# Side-chain replacements in a minibinder against an actinomycete NMP kinase

A loop phenylalanine, directly following an aspartate and a glutamate, stands out in an otherwise largely polar site on the broad-specificity NMP kinase from Actinomycetes. This kinase is the target of a 90-residue minibinder. All structures and outcomes here are computed predictions, and binding has not been measured.

Target sequence: MGVRNYLVEGVSTTGKTSVCRELQRRGEHAVNGDTELAYQGDPVTGEPTDVPAHEHHLWHVDRVEALVADRSRERTFLCGGSRNHGRFLGLFDEVFVLTIDEATLEERLAARPADEFGSAPDERELVRRLRRTQEDVPDGTRIDATRPLTEVVDDILRRTAG

Starting binder sequence: MSLLERIKEAFELGQEANVVELVIEAAENDPEAYREIKKLLKQGKVPIPDTKLSKEFAKSVLEAMEKYGNIEKLAKALKRIRRKFSFYQD

Each variant is made from, and compared with, the best design so far, called the reference. Replacements are always in the binder.

## 1. Glutamate 16 to glutamine

Glu16, in helix 2, only grazes target Gln40. With glutamine in its place, the variant ranks higher than the starting design and becomes the reference.

Gln16 makes the same marginal contact, and binder Leu53 loses its contact with target Val51. Removing a negative charge may suit a site rich in acidic residues, but the contacts do not explain the gain.

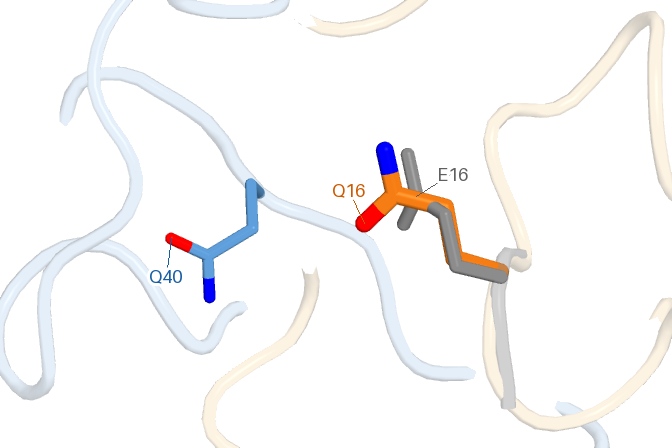
Glutamate 16 to glutamine beside target Gln40, with the old side chain in gray, the new one in orange and the target residue in blue. Each close-up shows one of several predicted models, with close polar atoms joined by dashes; the text goes by what most predictions agree on, which may be fewer bonds.

## 2. Threonine 51 to phenylalanine and leucine 53 to phenylalanine

Loop residue Thr51 rests against target Pro48 and Thr49, while Leu53, in helix 4, sits among target Gln40, Thr49, Asp50 and Pro52. The double replacement ranks far lower and is discarded.

Phe51 meets target Pro48 and Asp50. Phe53 retains Gln40, Asp50 and Pro52, adding a backbone hydrogen bond to Asp50. Neither ring engages Thr49, and binder Pro49 loses target Pro48. The rings are probably too bulky to follow this target loop, although their effects cannot be separated.

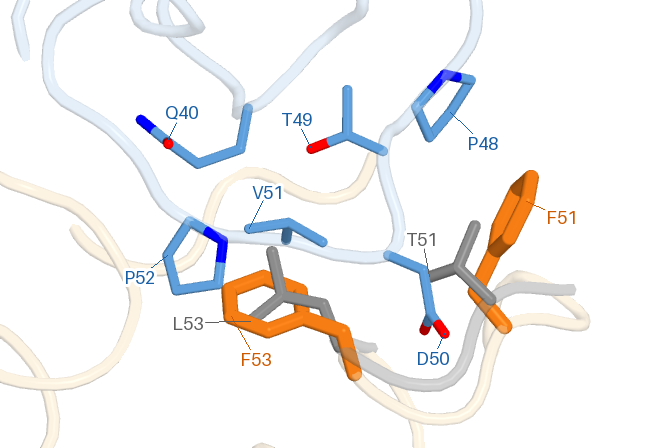
Threonine 51 and leucine 53 to phenylalanine, with target Gln40 and Pro48 through Pro52.

## 3. Glycine 14 to leucine

Gly14 lies in the loop after helix 1, in faint contact with target Ala38, Tyr39 and Gln40. Leucine here ranks lower, so glycine stays.

Leu14 reaches target Pro48, while binder Thr51 loses both Pro48 and Thr49. New hydrogen bonds link the binder's Leu53 backbone to target Asp50 and binder Asp90 to the backbone of target Thr17. The added side chain may compete with Thr51 for the same surface.

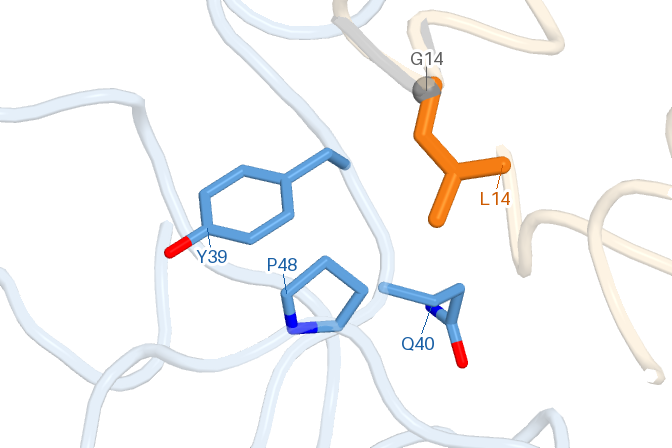
Glycine 14 to leucine, with target Tyr39, Gln40 and Pro48.

## 4. Glutamate 9 to tyrosine

From helix 1, Glu9 forms a salt bridge with target Arg63. The tyrosine variant ranks about level with the reference and is not adopted.

Tyr9 only brushes Arg63. The salt bridge therefore appears to contribute little, as is common for ion pairs accessible to water.

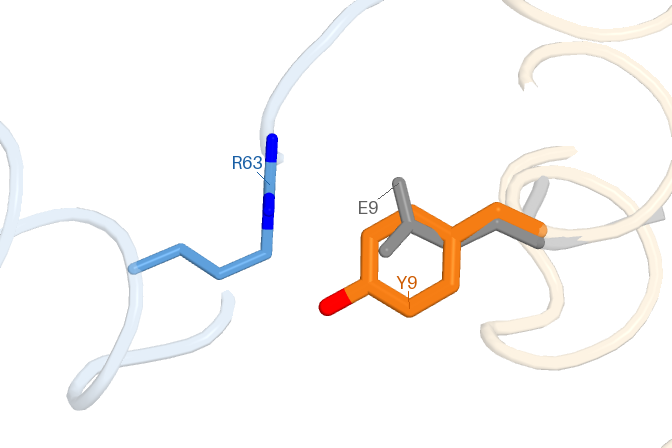
Glutamate 9 to tyrosine, with target Arg63.

## 5. Leucine 53 to arginine and phenylalanine 87 to tyrosine

Leu53 contacts target Gln40, Thr49, Asp50 and Pro52. Phe87, in the binder's C-terminal tail, nestles against target Pro52, Ala53, His54 and Phe117. Together the replacements rank far lower, and neither is kept.

Arg53 hydrogen-bonds to the backbones of target Gln40 and Thr49, and Tyr87 keeps the partners of the original ring. However, binder Thr51 loses target Thr49, binder Arg82 loses its salt bridge to target Glu116, and binder Arg83 parts from target Phe117. Polar groups may be costly in these close-fitting positions, though either replacement could be responsible.

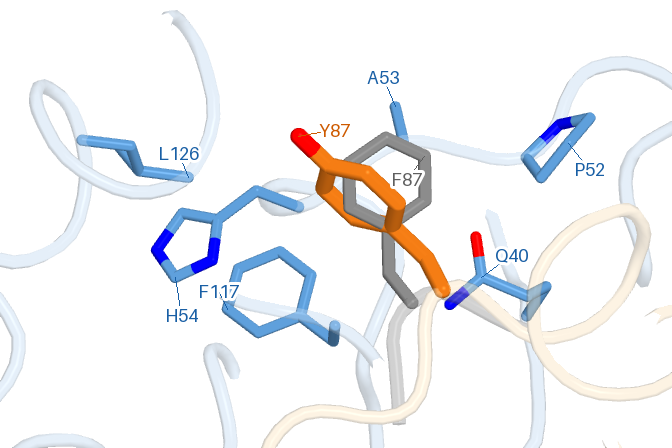
Phenylalanine 87 to tyrosine, with target Gln40, Pro52, Ala53, His54, Phe117 and Leu126.

## 6. Lysine 52 to histidine

Lys52, in helix 4, lies against target Asp50 and hydrogen-bonds to it through the binder backbone. The ranking is essentially unchanged by histidine, and the reference stands.

His52 keeps the hydrogen bond but gives up the packing. The useful interaction here is probably the main-chain one, which either residue can supply.

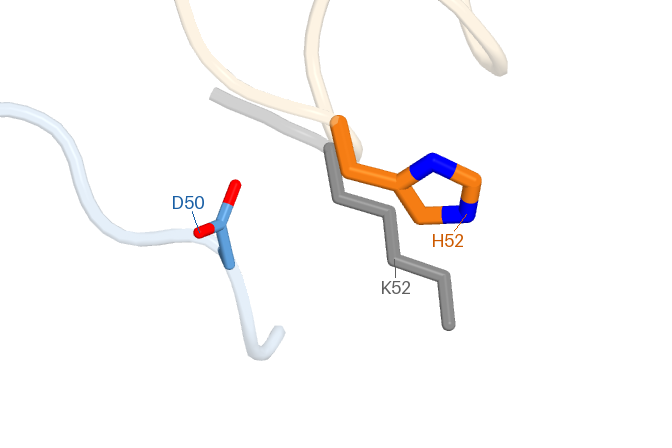
Lysine 52 to histidine, with target Asp50.

## 7. Glutamine 15 to methionine

Gln15, in the loop between helices 1 and 2, hydrogen-bonds to the backbone of target Glu36. Methionine ranks higher and is carried forward.

Met15 exchanges that bond for packing against target Leu37, His60 and Arg63. Nearby, binder Asn18 gains a backbone-to-backbone hydrogen bond with target Thr35, and binder Glu21 also bonds to Thr35. The flexible, nonpolar side chain likely fits the surface offered by the leucine, the histidine ring and the arginine's aliphatic stem, and may help seat helix 2.

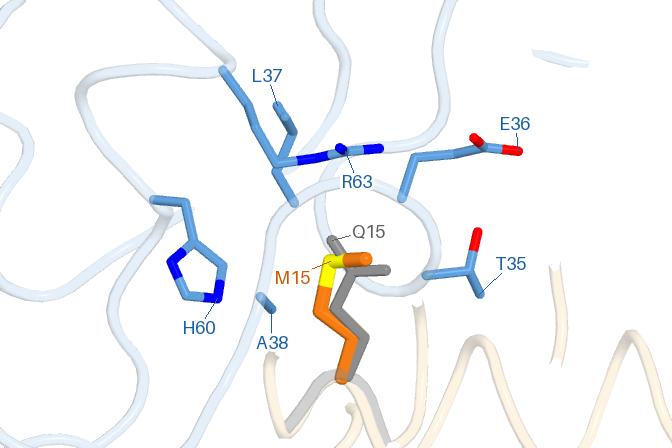
Glutamine 15 to methionine, with target Thr35 through Ala38, His60 and Arg63.

## 8. Aspartate 90 to asparagine

The terminal Asp90 touches and hydrogen-bonds to target Thr17, while its backbone bonds to target Ser12 and Thr13. This variant ranks about the same as the reference, which keeps aspartate.

Asn90 preserves the backbone bonds and trades Thr17 for hydrogen bonds with target Arg112. One polar arrangement seems to substitute for another.

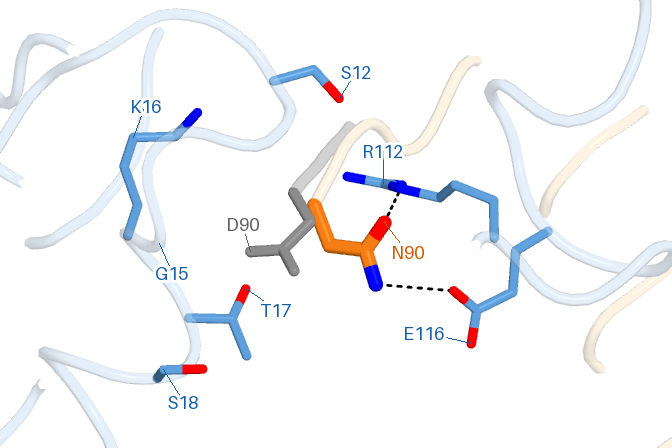
Aspartate 90 to asparagine, with target residues including Ser12, Lys16, Thr17 and Arg112.

## 9. Arginine 82 to glutamine and arginine 83 to lysine

In helix 5, Arg82 forms a salt bridge with target Glu116. Its neighbour Arg83 pairs with target Glu123, lies along Glu116 and Phe117, and hydrogen-bonds to Ser119 and the backbones of Ala114 and Glu116. No clear change in rank follows, and both arginines remain.

Gln82 has no stable partner, but Lys83 retains the links to target Ala114, Ser119 and Glu123. Binder Gln89 gains a backbone hydrogen bond to target Asp34, and binder Asp90 a salt bridge to target Arg112, while binder Glu21 loses its bond to target Thr35. Lysine plausibly preserves the main role of position 83, with the other gains and losses balancing.

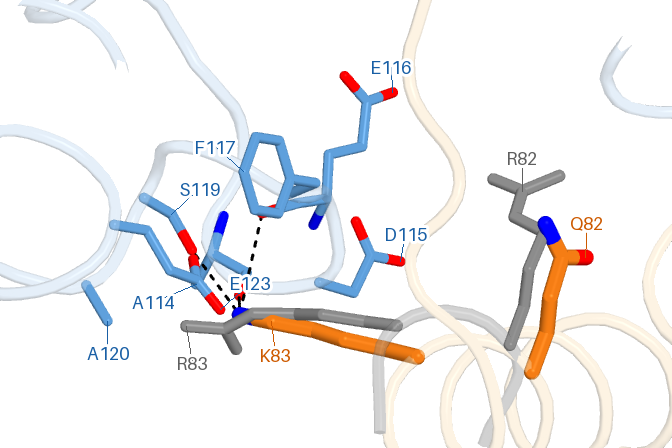
Arginine 82 to glutamine and arginine 83 to lysine, with target Ala114 through Phe117, Ser119, Ala120 and Glu123.

## 10. Asparagine 18 to phenylalanine and asparagine 70 to aspartate

Asn18, in helix 2, touches target Thr35 and hydrogen-bonds to its backbone. Loop residue Asn70 makes no lasting target contact. The pair ranks higher, and both replacements enter the reference.

Phe18 loses the hydrogen bonds but spreads across target Thr35 and Glu36, whereas Asp70 still has no steady partner. The ring's broader coverage is the more visible explanation, but no variant isolates it from the change at position 70.

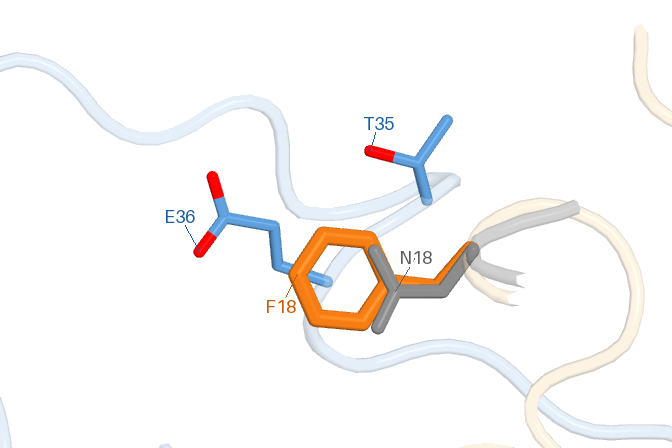
Asparagine 18 to phenylalanine, with target Thr35 and Glu36.

## 11. Glutamate 9 to leucine

Glu9 still pairs with target Arg63 in the updated reference. Leucine ranks on a par with it and is not retained.

Leu9 makes only a glancing contact with Arg63. As with tyrosine, the result suggests that the salt bridge is dispensable and that a more hydrophobic side chain finds little to grip here.

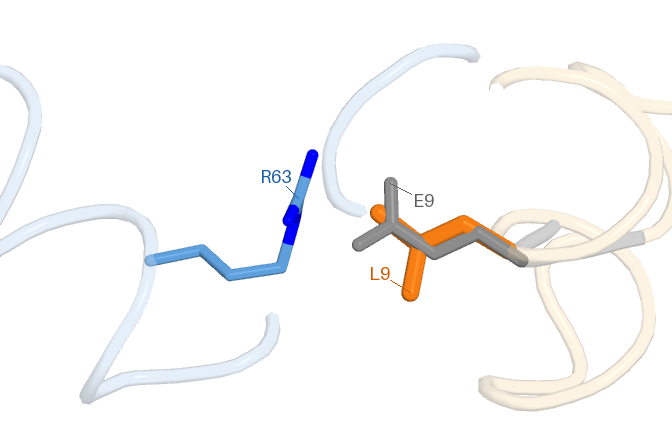
Glutamate 9 to leucine, with target Arg63.

## 12. Aspartate 90 to asparagine in the current reference

Asp90 now bonds through its backbone to target Ser12, Thr13 and Arg112, and through its side chain to Thr17. Asparagine again leaves the ranking about where it is, and aspartate stays.

This time Asn90 holds only the backbone bond to Arg112. That such losses are tolerated implies that the terminus matters less than its hydrogen-bond network suggests.

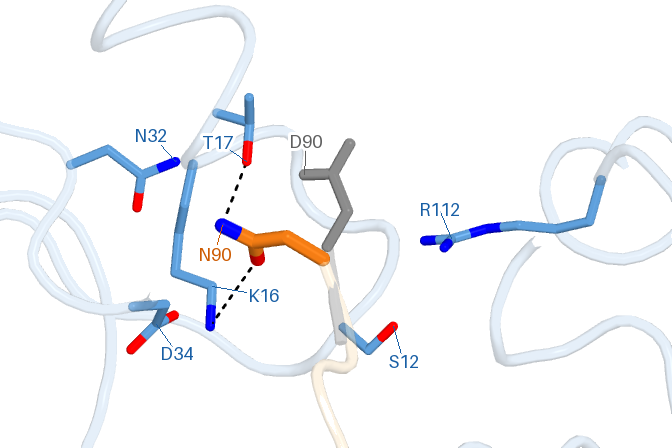
Aspartate 90 to asparagine, with target Ser12, Lys16, Thr17, Asn32, Asp34 and Arg112.

## 13. Leucine 53 to aspartate

Leu53, seated against target Gln40, Thr49, Asp50 and Pro52, is here replaced alone. The variant ranks far lower and is set aside.

Asp53 keeps only Asp50 as a partner, gaining a backbone hydrogen bond but bringing negative charges close together. Binder Arg80 also loses target Asp115. Lost packing and repulsion probably both contribute. Taken with the phenylalanine and arginine variants, this points to a preference for a medium-sized aliphatic side chain.

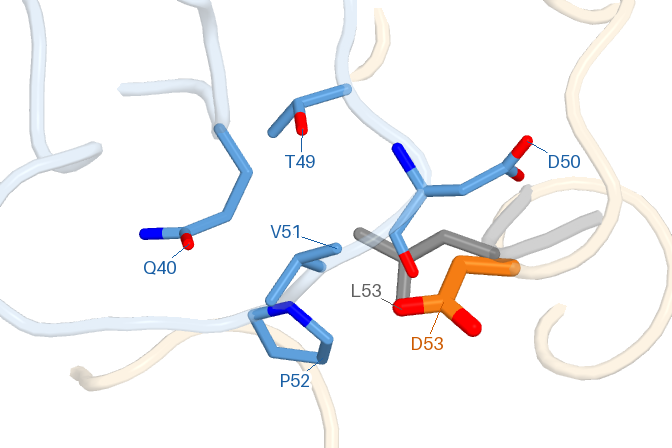
Leucine 53 to aspartate, with target Gln40 and Thr49 through Pro52.

## 14. Glutamate 21 to leucine and arginine 80 to aspartate

Glu21, in helix 2, hydrogen-bonds to target Thr35 but lies near the like-charged Glu36. Arg80, in helix 5, leans on target Asp115. The combination ranks lower, leaving the reference in place.

Leu21 scarcely reaches Thr35, and Asp80 puts a negative charge beside Asp115. Binder Leu53 loses target Thr49, and the bridge from binder Arg82 to target Glu116 breaks. In return, binder Phe18 gains a backbone bond with target Thr35, and binder Arg83 meets Asp115. The lost hydrogen bond, the new repulsion or both may account for the decline.

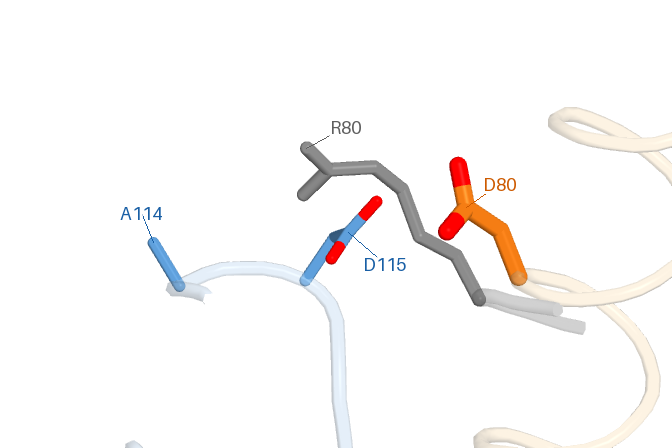
Arginine 80 to aspartate, with target Ala114 and Asp115.

## 15. Glutamate 21 to asparagine and phenylalanine 87 to leucine

Glu21 bonds to target Thr35, and Phe87 spans target Pro52, Ala53, His54 and Phe117. With both replaced, the design ranks far lower and is dropped.

Asn21 has no persistent target contact, and Leu87 retains only Ala53. Binder Leu53, Arg82 and Arg83 lose target Thr49, Glu116 and Phe117, respectively. Leucine is likely too small to bridge these separate target segments, although a contribution from position 21 cannot be excluded.

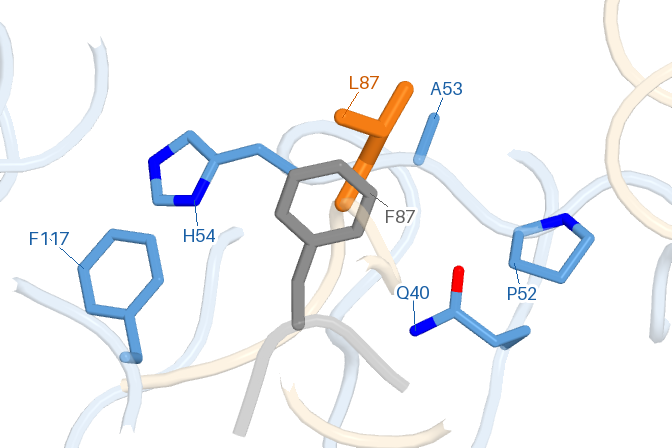
Phenylalanine 87 to leucine, with target Gln40, Pro52, Ala53, His54 and Phe117.

## 16. Arginine 80 to tyrosine

Arg80 rests against target Asp115. Its replacement by tyrosine ranks roughly equal to the reference and is not taken up.

Tyr80 only skims Asp115, so the arginine's contact appears unnecessary. If position 80 contributes to the decline in variant 14, the added negative charge is a likelier cause than the missing arginine.

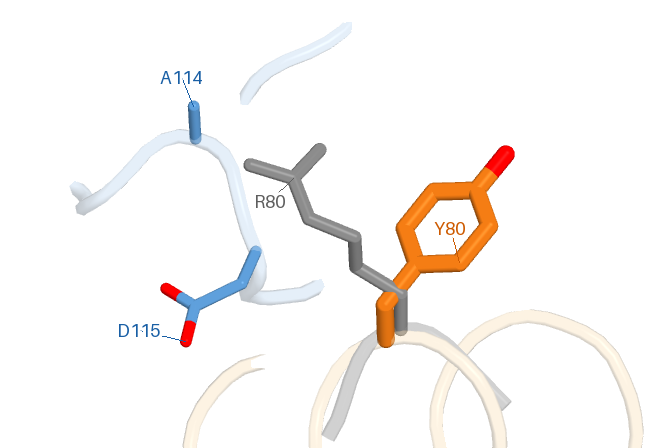
Arginine 80 to tyrosine, with target Ala114 and Asp115.

## The final design and the target's preferences

Variant 10 is the best overall. It ranks far higher than the starting design, and its interface is predicted with confidence. It carries glutamine 15 to methionine, glutamate 16 to glutamine, asparagine 18 to phenylalanine and asparagine 70 to aspartate.

Final binder sequence: MSLLERIKEAFELGMQAFVVELVIEAAENDPEAYREIKKLLKQGKVPIPDTKLSKEFAKSVLEAMEKYGDIEKLAKALKRIRRKFSFYQD

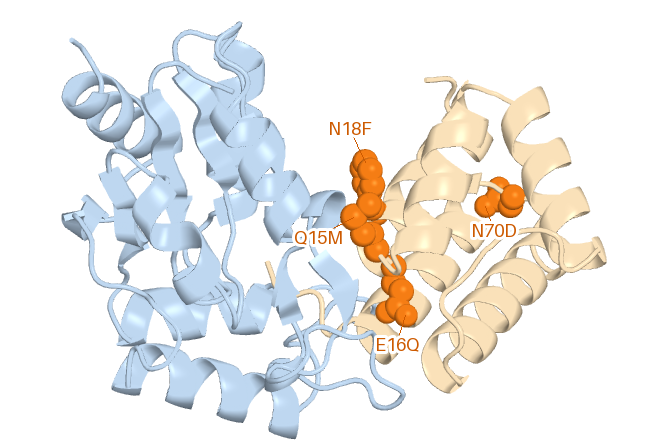
The final complex, with the target in pale blue, the binder in pale orange and side chains that differ from the start as orange spheres.

The predictions favor well-fitted nonpolar side chains within this polar site. Binder Met15 covers target Leu37, His60 and Arg63, and binder Leu53 fits between target Gln40 and the Thr49 to Pro52 loop. Paired replacements also support phenylalanine at binder position 87, between target Pro52 and Phe117, and at position 18, over target Thr35 and Glu36. Glutamine is preferred to glutamate at position 16.

Among the polar contacts, arginine and lysine at binder position 83 both reach target Glu123, though no neutral residue is tried there. Binder positions 9, 52, 82 and 90 tolerate the replacements tested, and position 80 accepts tyrosine.

The predictions disfavor leucine in place of binder Gly14 and, strongly, aspartate at position 53 beside target Asp50. With less certainty, because the changes come in pairs, they also argue against aromatic rings at positions 51 and 53, arginine at 53, tyrosine or leucine at 87, loss of the Glu21 hydrogen bond, and an acidic residue at 80 facing target Asp115.